Side chains at the interface of a minibinder and a DUF2218 protein

The target was a DUF2218 domain-containing protein from an unclassified Roseateles. Its sequence, which may represent a single domain, was: MLKSQASVATPMAEQFLFKLAKHFAKKIPVQQESHQAQLRFEFGDCRMSIAGEGESLALVFDCETPDAATQQRLHWVLDAHLELLTRREPLRPVWRALES

The site was mostly helical. It included a lysine-rich stretch (K19, K22, H23, K26, K27), a group of aromatic and aliphatic side chains (F24, I28, F41, W76, V77, A80, H81, L84, L85), and the arginines R73, R87 and R88, the latter two in a loop.

The starting binder had 68 residues: SREREAARRIRDIALPPFREVLRAISEIIEAAEGGSGEIQRAGEEAIEALEDIGSSLIFTIAFLESKM

Co-folded model of the target and the binder:
């Protein structure tokens, strides 16, 4: 399994987590808790969570996929959804691979 | 493959204009806001519906590519 993470700094992190979970729940299984949501894609998993506070508030994505091709697909799906929510200036996650 | 190329063209052709339409509608609703809660609520419902359509398009593109 390949792991990756992105952190998106925004004062609207909680609002974005809620809206993303709502839209995703129409398409895939979503398990939502306070300030966390688990997204069960057919090709991988992603956990959204809130980190930091105040000016360091961020929406964090933790992804787990079986291979690089599905990792790129999952990243694109998440990137594209964020662009829908950030109309004036897109927030662009910076993805990093995690080694264990 | 022709299917992967078609998916990429749908992505490049459909998503950017859709984002522009969504932005324009959002700006029009915000500019037309007269302080009424009902007008603001109706505009937010329209924006949410458009966001759902955008999400469906994104998933369609991803699923088409995954059939490869």
């Amino acid at each position: 399994m390949l792991k990756s993470q992105a952190s998106v700094a925004t004062p609207m992190a909680e609002q974005f987590l809620f809206k993303l979970a709502k839209h995703f729940a129409k398409k895939i299984p979503v398990q939502q808790e306070s300030h966390q949501a688990q997204l069960r894609f057919e090709f991988g998993d992603c956990r959204m969570s809130i980190a930091g506070e105040g000016e360091s508030l961020a929406l964090v994505f933790d992804c787990e996929t079986p291979d690089a091709a599905t990792q790129q697909r999952l990243h694109w799906v998440l990137d594209a959804h964020l662009e829908l929510l950030t109309r004036r200036e897109p927030l662009r996650p910076v993805w990093r691979a995690l080694e264990s | 493959s022709r299917e992967r190329e078609a998916a990429r063209r749908i992505r490049d052709i459909a998503l950017p204009p859709f984002r522009e339409v969504l932005r324009a509608i959002s700006e029009i609703i915000e500019a037309a806001e007269g302080g009424s809660g009902e007008i603001q609520r109706a505009g937010e419902e329209a924006i949410e519906a458009l966001e759902d359509i955008g999400s469906s398009l994104i998933f369609t593109i991803a699923f088409l590519e995954s059939k490869m």

Its second helix made most of the contacts, and its first supplied the rest. A script chose the swaps, and each mutant was built on and compared with the best design so far, the incumbent. All structures and binding changes described here were predicted by computation, and none was observed experimentally.

The L22Y/S55A mutant looked like a worse binder than the incumbent in the prediction. On the binder's first helix, Y22 rested against target L84 and R87, which leucine had only grazed. On the second, A55 lacked the hydroxyl that had hydrogen-bonded to target H81. That loss may have outweighed the added packing, though neither swap was tested alone.

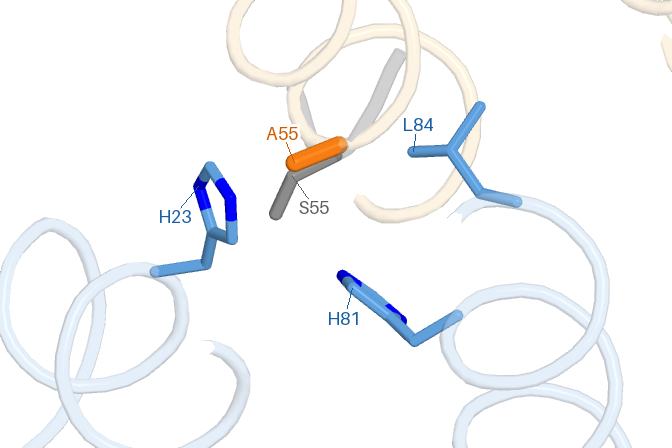
S55A beside target H23, H81 and L84, with the old side chain gray, the new one orange and target residues blue. Throughout, dashed lines are the polar contacts of just the one model drawn; only those that persist from model to model count as bonds in the text.

S56T/F59W was predicted to preserve affinity. Threonine kept the hydrogen bond to target K27. Binder F59, on the second helix, had nestled among target F24, K27, I28, F41 and H81, and tryptophan reached F43 and V77 as well. Binder S55 and A62 lost packing, however, perhaps offsetting the larger ring's reach.

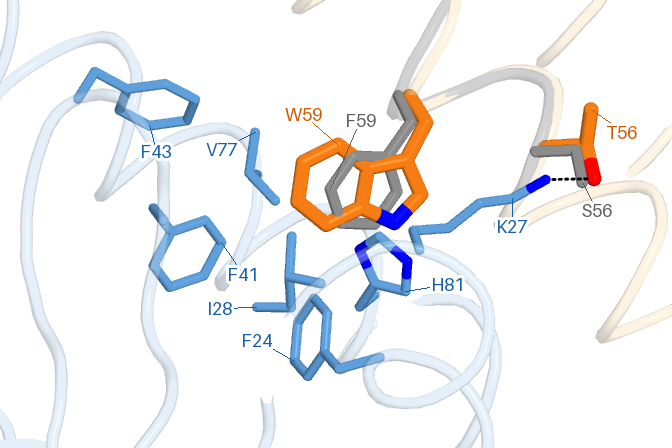
F59W and S56T with target F24, K27, I28, F41, F43, V77 and H81.

For D52S/S55Q, the computed verdict was neutral for binding. On the second helix, S52 kept only a hydrogen bond to target K26, where aspartate had made a salt bridge and also bonded to H23. The longer Q55 hydrogen-bonded to target H81 and the backbone of H23, plausibly compensating.

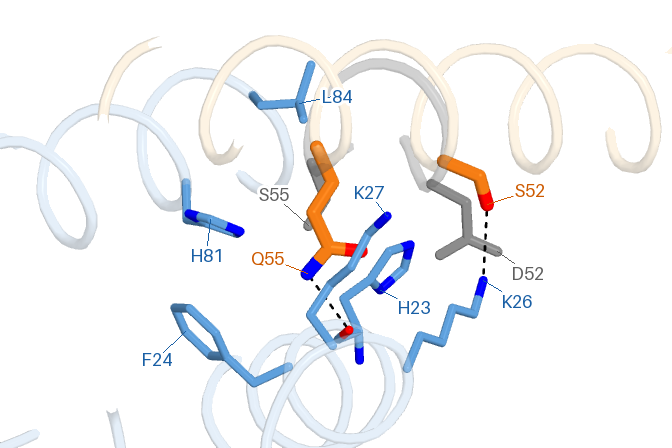
S55Q and D52S with target residues including H23, K26, K27 and H81.

Relative to the incumbent, E51K/A62V weakened the modelled interaction. Binder E51, on the second helix, had formed salt bridges with target K19 and R87 and a hydrogen bond to H23. Lysine retained only the packing against target L85. Although V62 added contacts with target F43 and W76, reversing a charge beside basic residues probably cost more.

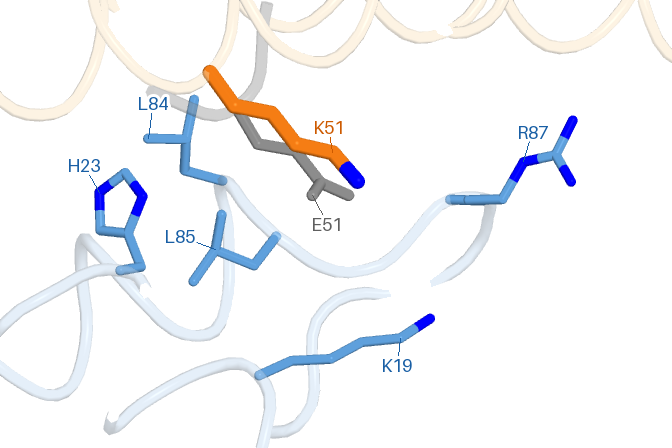
E51K among target K19, H23, L84, L85 and R87.

S55V/F59W came out neutral in the calculation. Valine lay against target H23 and H81 but could not hydrogen-bond to them. W59 kept the phenylalanine's contacts and made its own hydrogen bond to target H81, so the indole may have stood in for the missing hydroxyl.

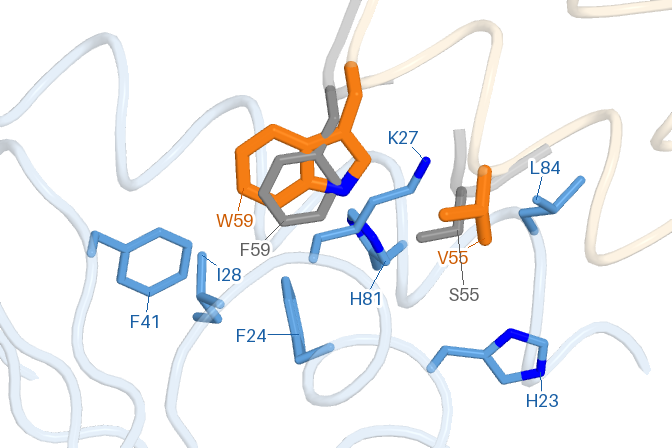
F59W and S55V with target residues including H23, F24, F41 and H81.

The I47L/D52E mutant was predicted to bind neither better nor worse than the incumbent. L47, on the binder's second helix, settled against target R87, which isoleucine had hardly reached. E52 kept the salt bridge to target K26, while the hydrogen bonds from binder positions 51 and 52 to target H23 disappeared. Either acid seemed acceptable in this setting.

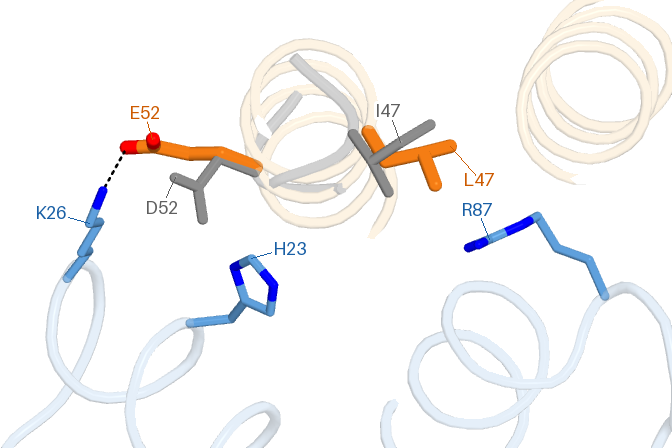
D52E and I47L with target H23, K26 and R87.

R23D/F59E was predicted to lower affinity. D23, on the binder's first helix, gained packing against target R87, but E59 touched only K27 in the target pocket that phenylalanine had filled. The likely cost was replacing a ring with a carboxylate, which is poorly suited to nonpolar surroundings.

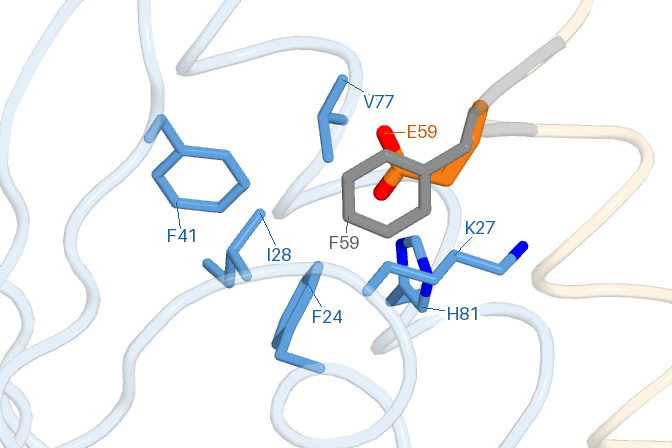
F59E with target F24, K27, I28, F41, V77 and H81.

For S26D/I61V, the computed verdict was stabilizing for binding, and this mutant became the incumbent. On the first helix, D26 turned a hydrogen bond with target R87 into a salt bridge. On the second, V61 leaned on target W76 as isoleucine had. The charge pair was the more obvious explanation, but the swaps were not separated, and both were carried forward.

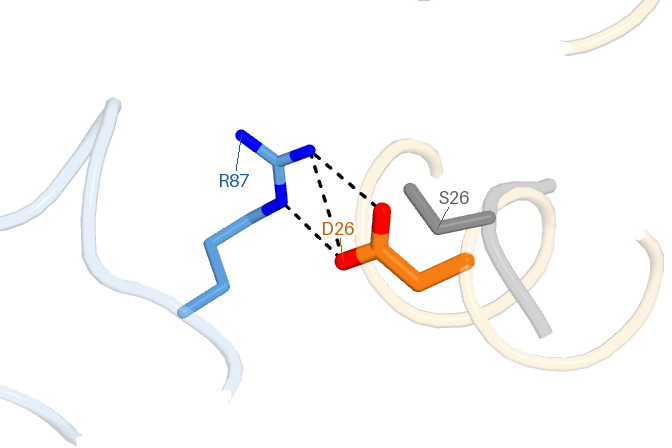
S26D beside target R87.

Compared with the new incumbent, I58M/F59M made the predicted interaction weaker. Binder I58, on the second helix, had sat against target W76, V77, A80 and H81. Methionine there exchanged target V77 for L84, while M59 lost target I28. Flexible chains may have fitted this surface less snugly than a branched chain and a flat ring.

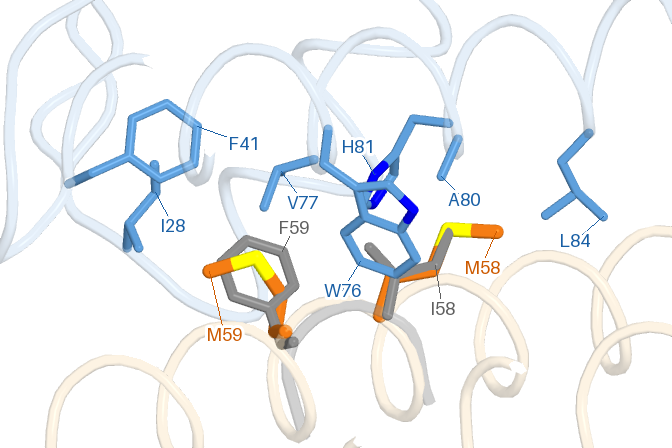
F59M and I58M with target residues including I28, F41, W76, V77 and L84.

E51F/A62Y registered as a loss in modelled binding. F51 spread over target K19, H23, H81, L84 and L85 but gave up the salt bridges to K19 and R87. Y62 met target F41 and V77 instead of F43 and R73, and binder F59 lost touch with target I28. Extra bulk apparently did not repay the lost charge pairing and altered fit.

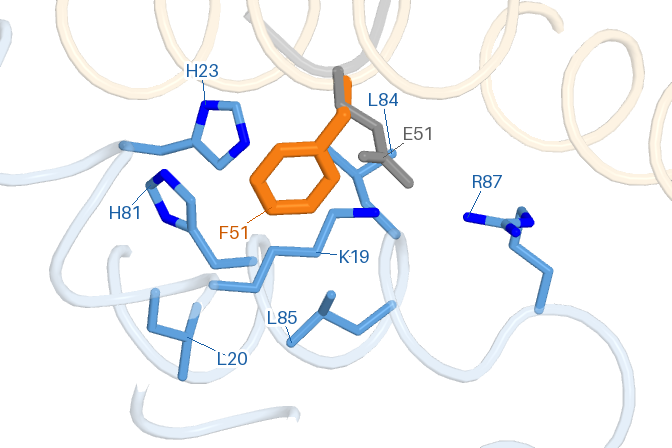
E51F with target residues including K19, H23, L85 and R87.

The I47M/S56A mutant looked about equal to the incumbent in predicted binding. M47 made fuller contact with target R87, while A56, on the second helix, gave up the hydrogen bond to target K27. A salt bridge also appeared between binder E33 and target R88. Either the serine's bond was worth little or the gains balanced it.

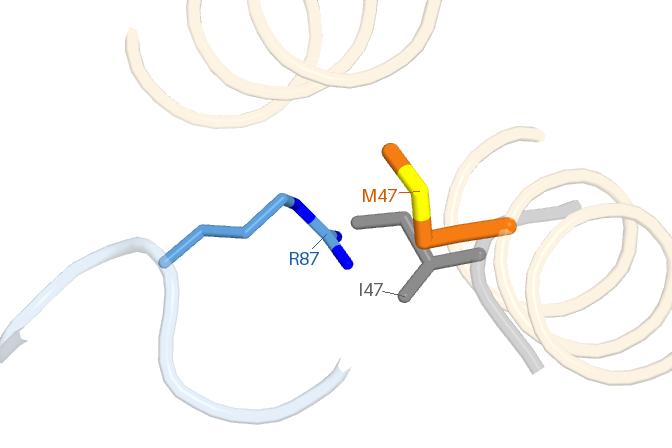
I47M beside target R87.

F59S/E65L was predicted to lower affinity sharply. Serine retained contact with target K27 but left F24, I28, F41 and H81. Near the end of the second helix, L65 lost a backbone hydrogen bond to target R73. The vacated pocket was probably the main problem, in line with the other mutants lacking an aromatic ring at binder position 59.

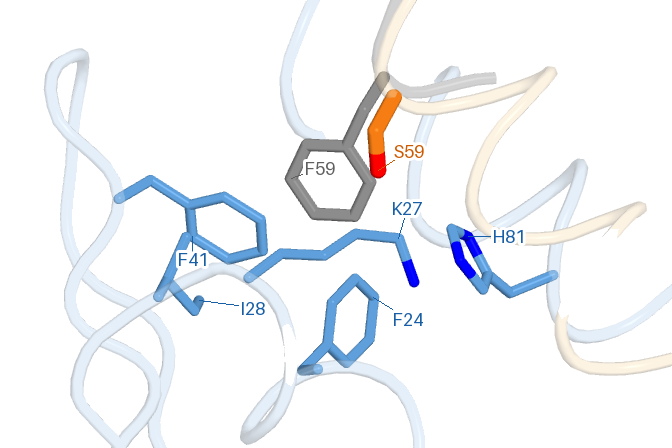
F59S with target F24, K27, I28, F41 and H81.

For I47W/S56W, the modelled verdict was destabilizing for binding. The tryptophans lay against target R87 and K27, respectively, and the hydrogen bond to K27 was gone. Despite new contacts with target R88, binder L22 came away from target L84 and R87, and binder E51 from target L85. The large rings may have disturbed the surrounding fit.

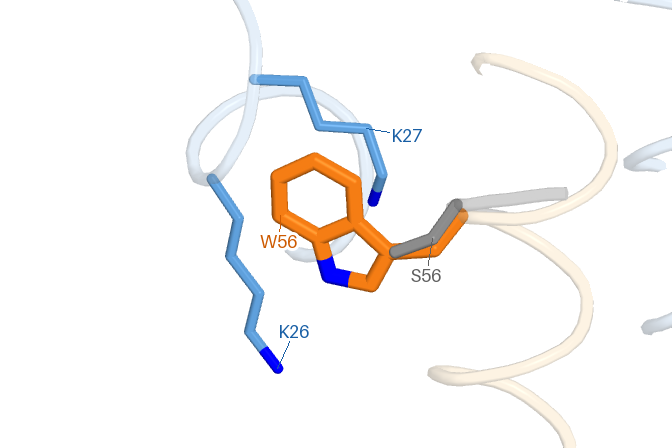
S56W beside target K26 and K27.

Relative to the incumbent, V61I/F63L weakened the computed interaction. I61 restored the starting residue and still touched target W76, while position 63 on the second helix had no lasting target contact with either side chain. The contacts did not explain this result.

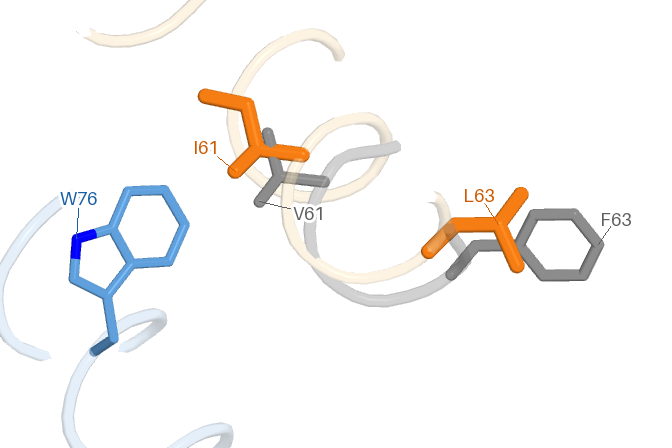
V61I and F63L with target W76.

A49E/S56D gave a large gain in predicted binding and became the incumbent, with both swaps carried forward. D56 replaced the hydrogen bond to target K27 with a salt bridge, whereas position 49, also on the second helix, made no consistent contact before or after. Elsewhere, binder L22, I25 and I29 gained packing against target E83, R87 and R88, respectively. Binder R11 and R19 lost packing, and E51 lost its bridge to target R87. Added negative charge plausibly suited the lysine-rich stretch, though D56 could not be credited alone.

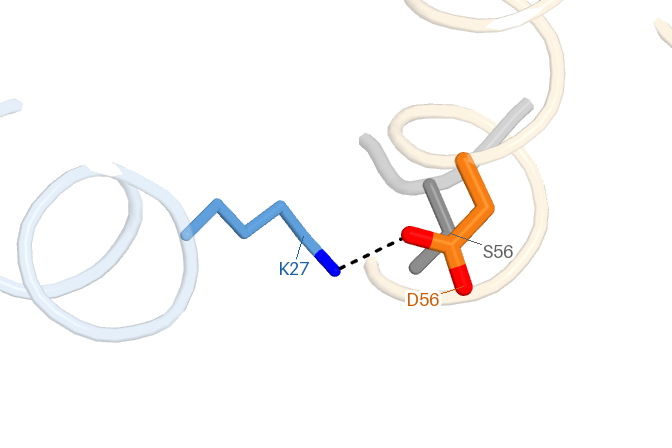
S56D beside target K27.

The I25D/E65D mutant looked like a far worse binder than this incumbent in the prediction. On the first helix, D25 lost the packing that isoleucine had made against target R87, and binder I29 parted from target R88. New salt bridges, including one from D65 to target R73, did not rescue it. This suggested that nonpolar contact with the target's arginine loop mattered alongside charge.

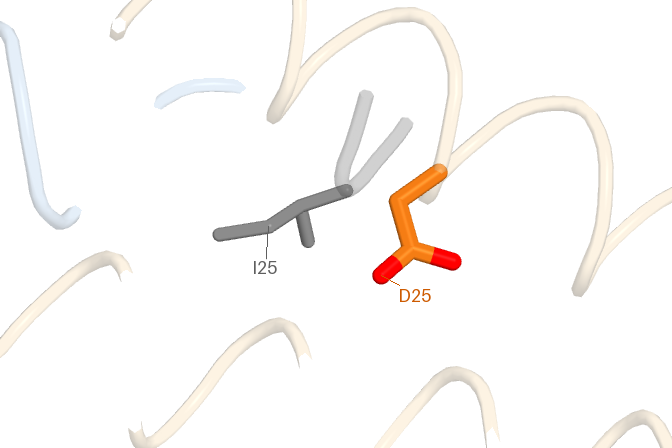
I25D, with the old binder laid onto the new pose and no target residue near enough to draw.

I58M/S66G was predicted to reduce affinity greatly. M58 again traded target V77 for L84, and G66, at the end of the second helix, only brushed target R73, where serine had packed. Binder I25 and I29 also lost their loop contacts. A poorer fit at binder position 58, glycine's tendency to loosen helices, or both could have been responsible.

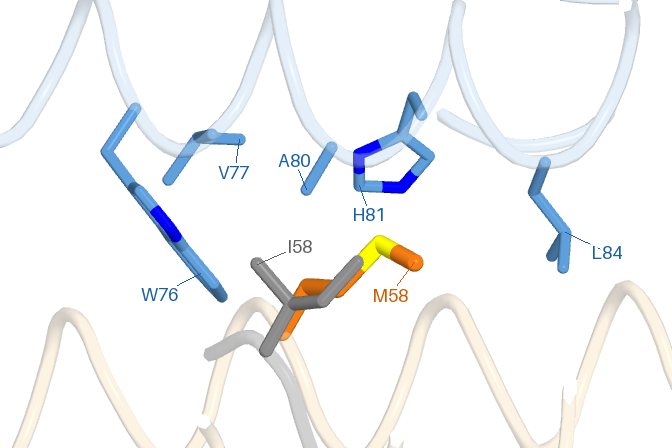
I58M with target W76, V77, A80, H81 and L84.

For D26R/D52E, the computed verdict was strongly destabilizing for binding. R26 hydrogen-bonded to the backbone of target L84 and T86, but it forfeited the salt bridge to R87 and brought positive charge close to target K19 and R87. E52 kept the bridges to target K26 and K27. Since D52E had been tolerated in an earlier pair, the charge reversal was the likelier cause.

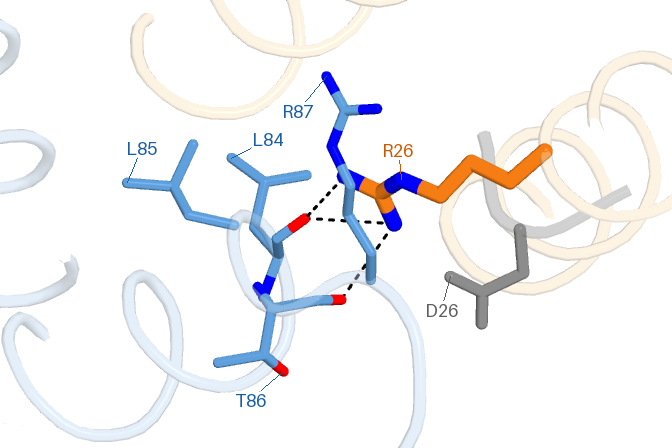
D26R with target L84, L85, T86 and R87, the old binder laid onto the new pose.

Against the incumbent, F18Y/I29L made the modelled interaction far weaker. Both swaps lay on the first helix. Y18 scarcely reached target L84, on which phenylalanine had rested, and L29 lost the contact with target R88. Binder L22 and I25 lost packing too, suggesting that this face was sensitive to an added hydroxyl, a shifted branch, or both.

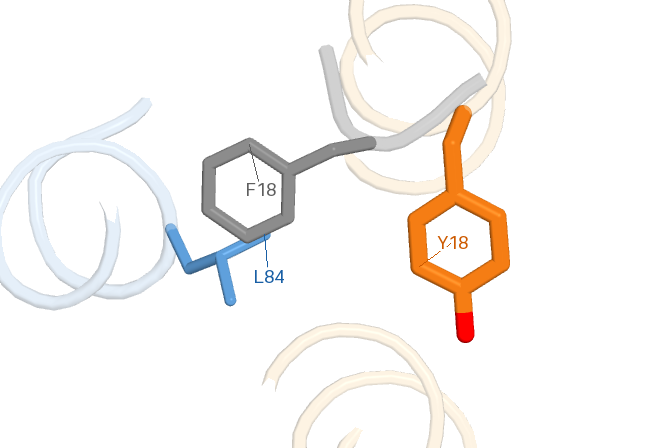
F18Y beside target L84, the old binder laid onto the new pose.

The best design overall was S26D/A49E/S56D/I61V, predicted to bind far better than the start and with a confidently modelled interface: SREREAARRIRDIALPPFREVLRAIDEIIEAAEGGSGEIQRAGEEAIEELEDIGSDLIFTVAFLESKM

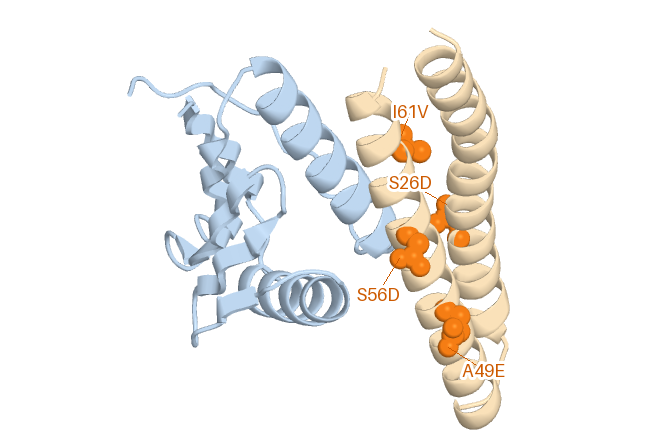
The final complex, with the target pale blue, the binder pale orange and the side chains changed by S26D/A49E/S56D/I61V as orange spheres.

Taken together, the predictions favored a nonpolar center flanked by acids. At the center, binder position 59 suited an aromatic ring for the pocket around target F24, I28 and F41, with phenylalanine retained and tryptophan tolerated. Branched I58 and V61 on the binder covered target W76, and binder S55 offered a hydrogen bond to target H81. Around them, binder D26 paired with target R87, E51 with target K19, D52 with target K26 and K27, and D56 with target K27. On the first helix, the favored design kept nonpolar F18, L22, I25 and I29 against target L84 and the arginine loop.

Because the swaps came in pairs, the cautions were inferences as well. The predictions disfavored mutants with positive charge at binder positions 26 or 51, a nonaromatic residue at 59, methionine at 58, an acid at 25, or bulky rings in place of polar contacts. They favored acids facing the target's lysines and R87, provided the nonpolar packing stayed intact.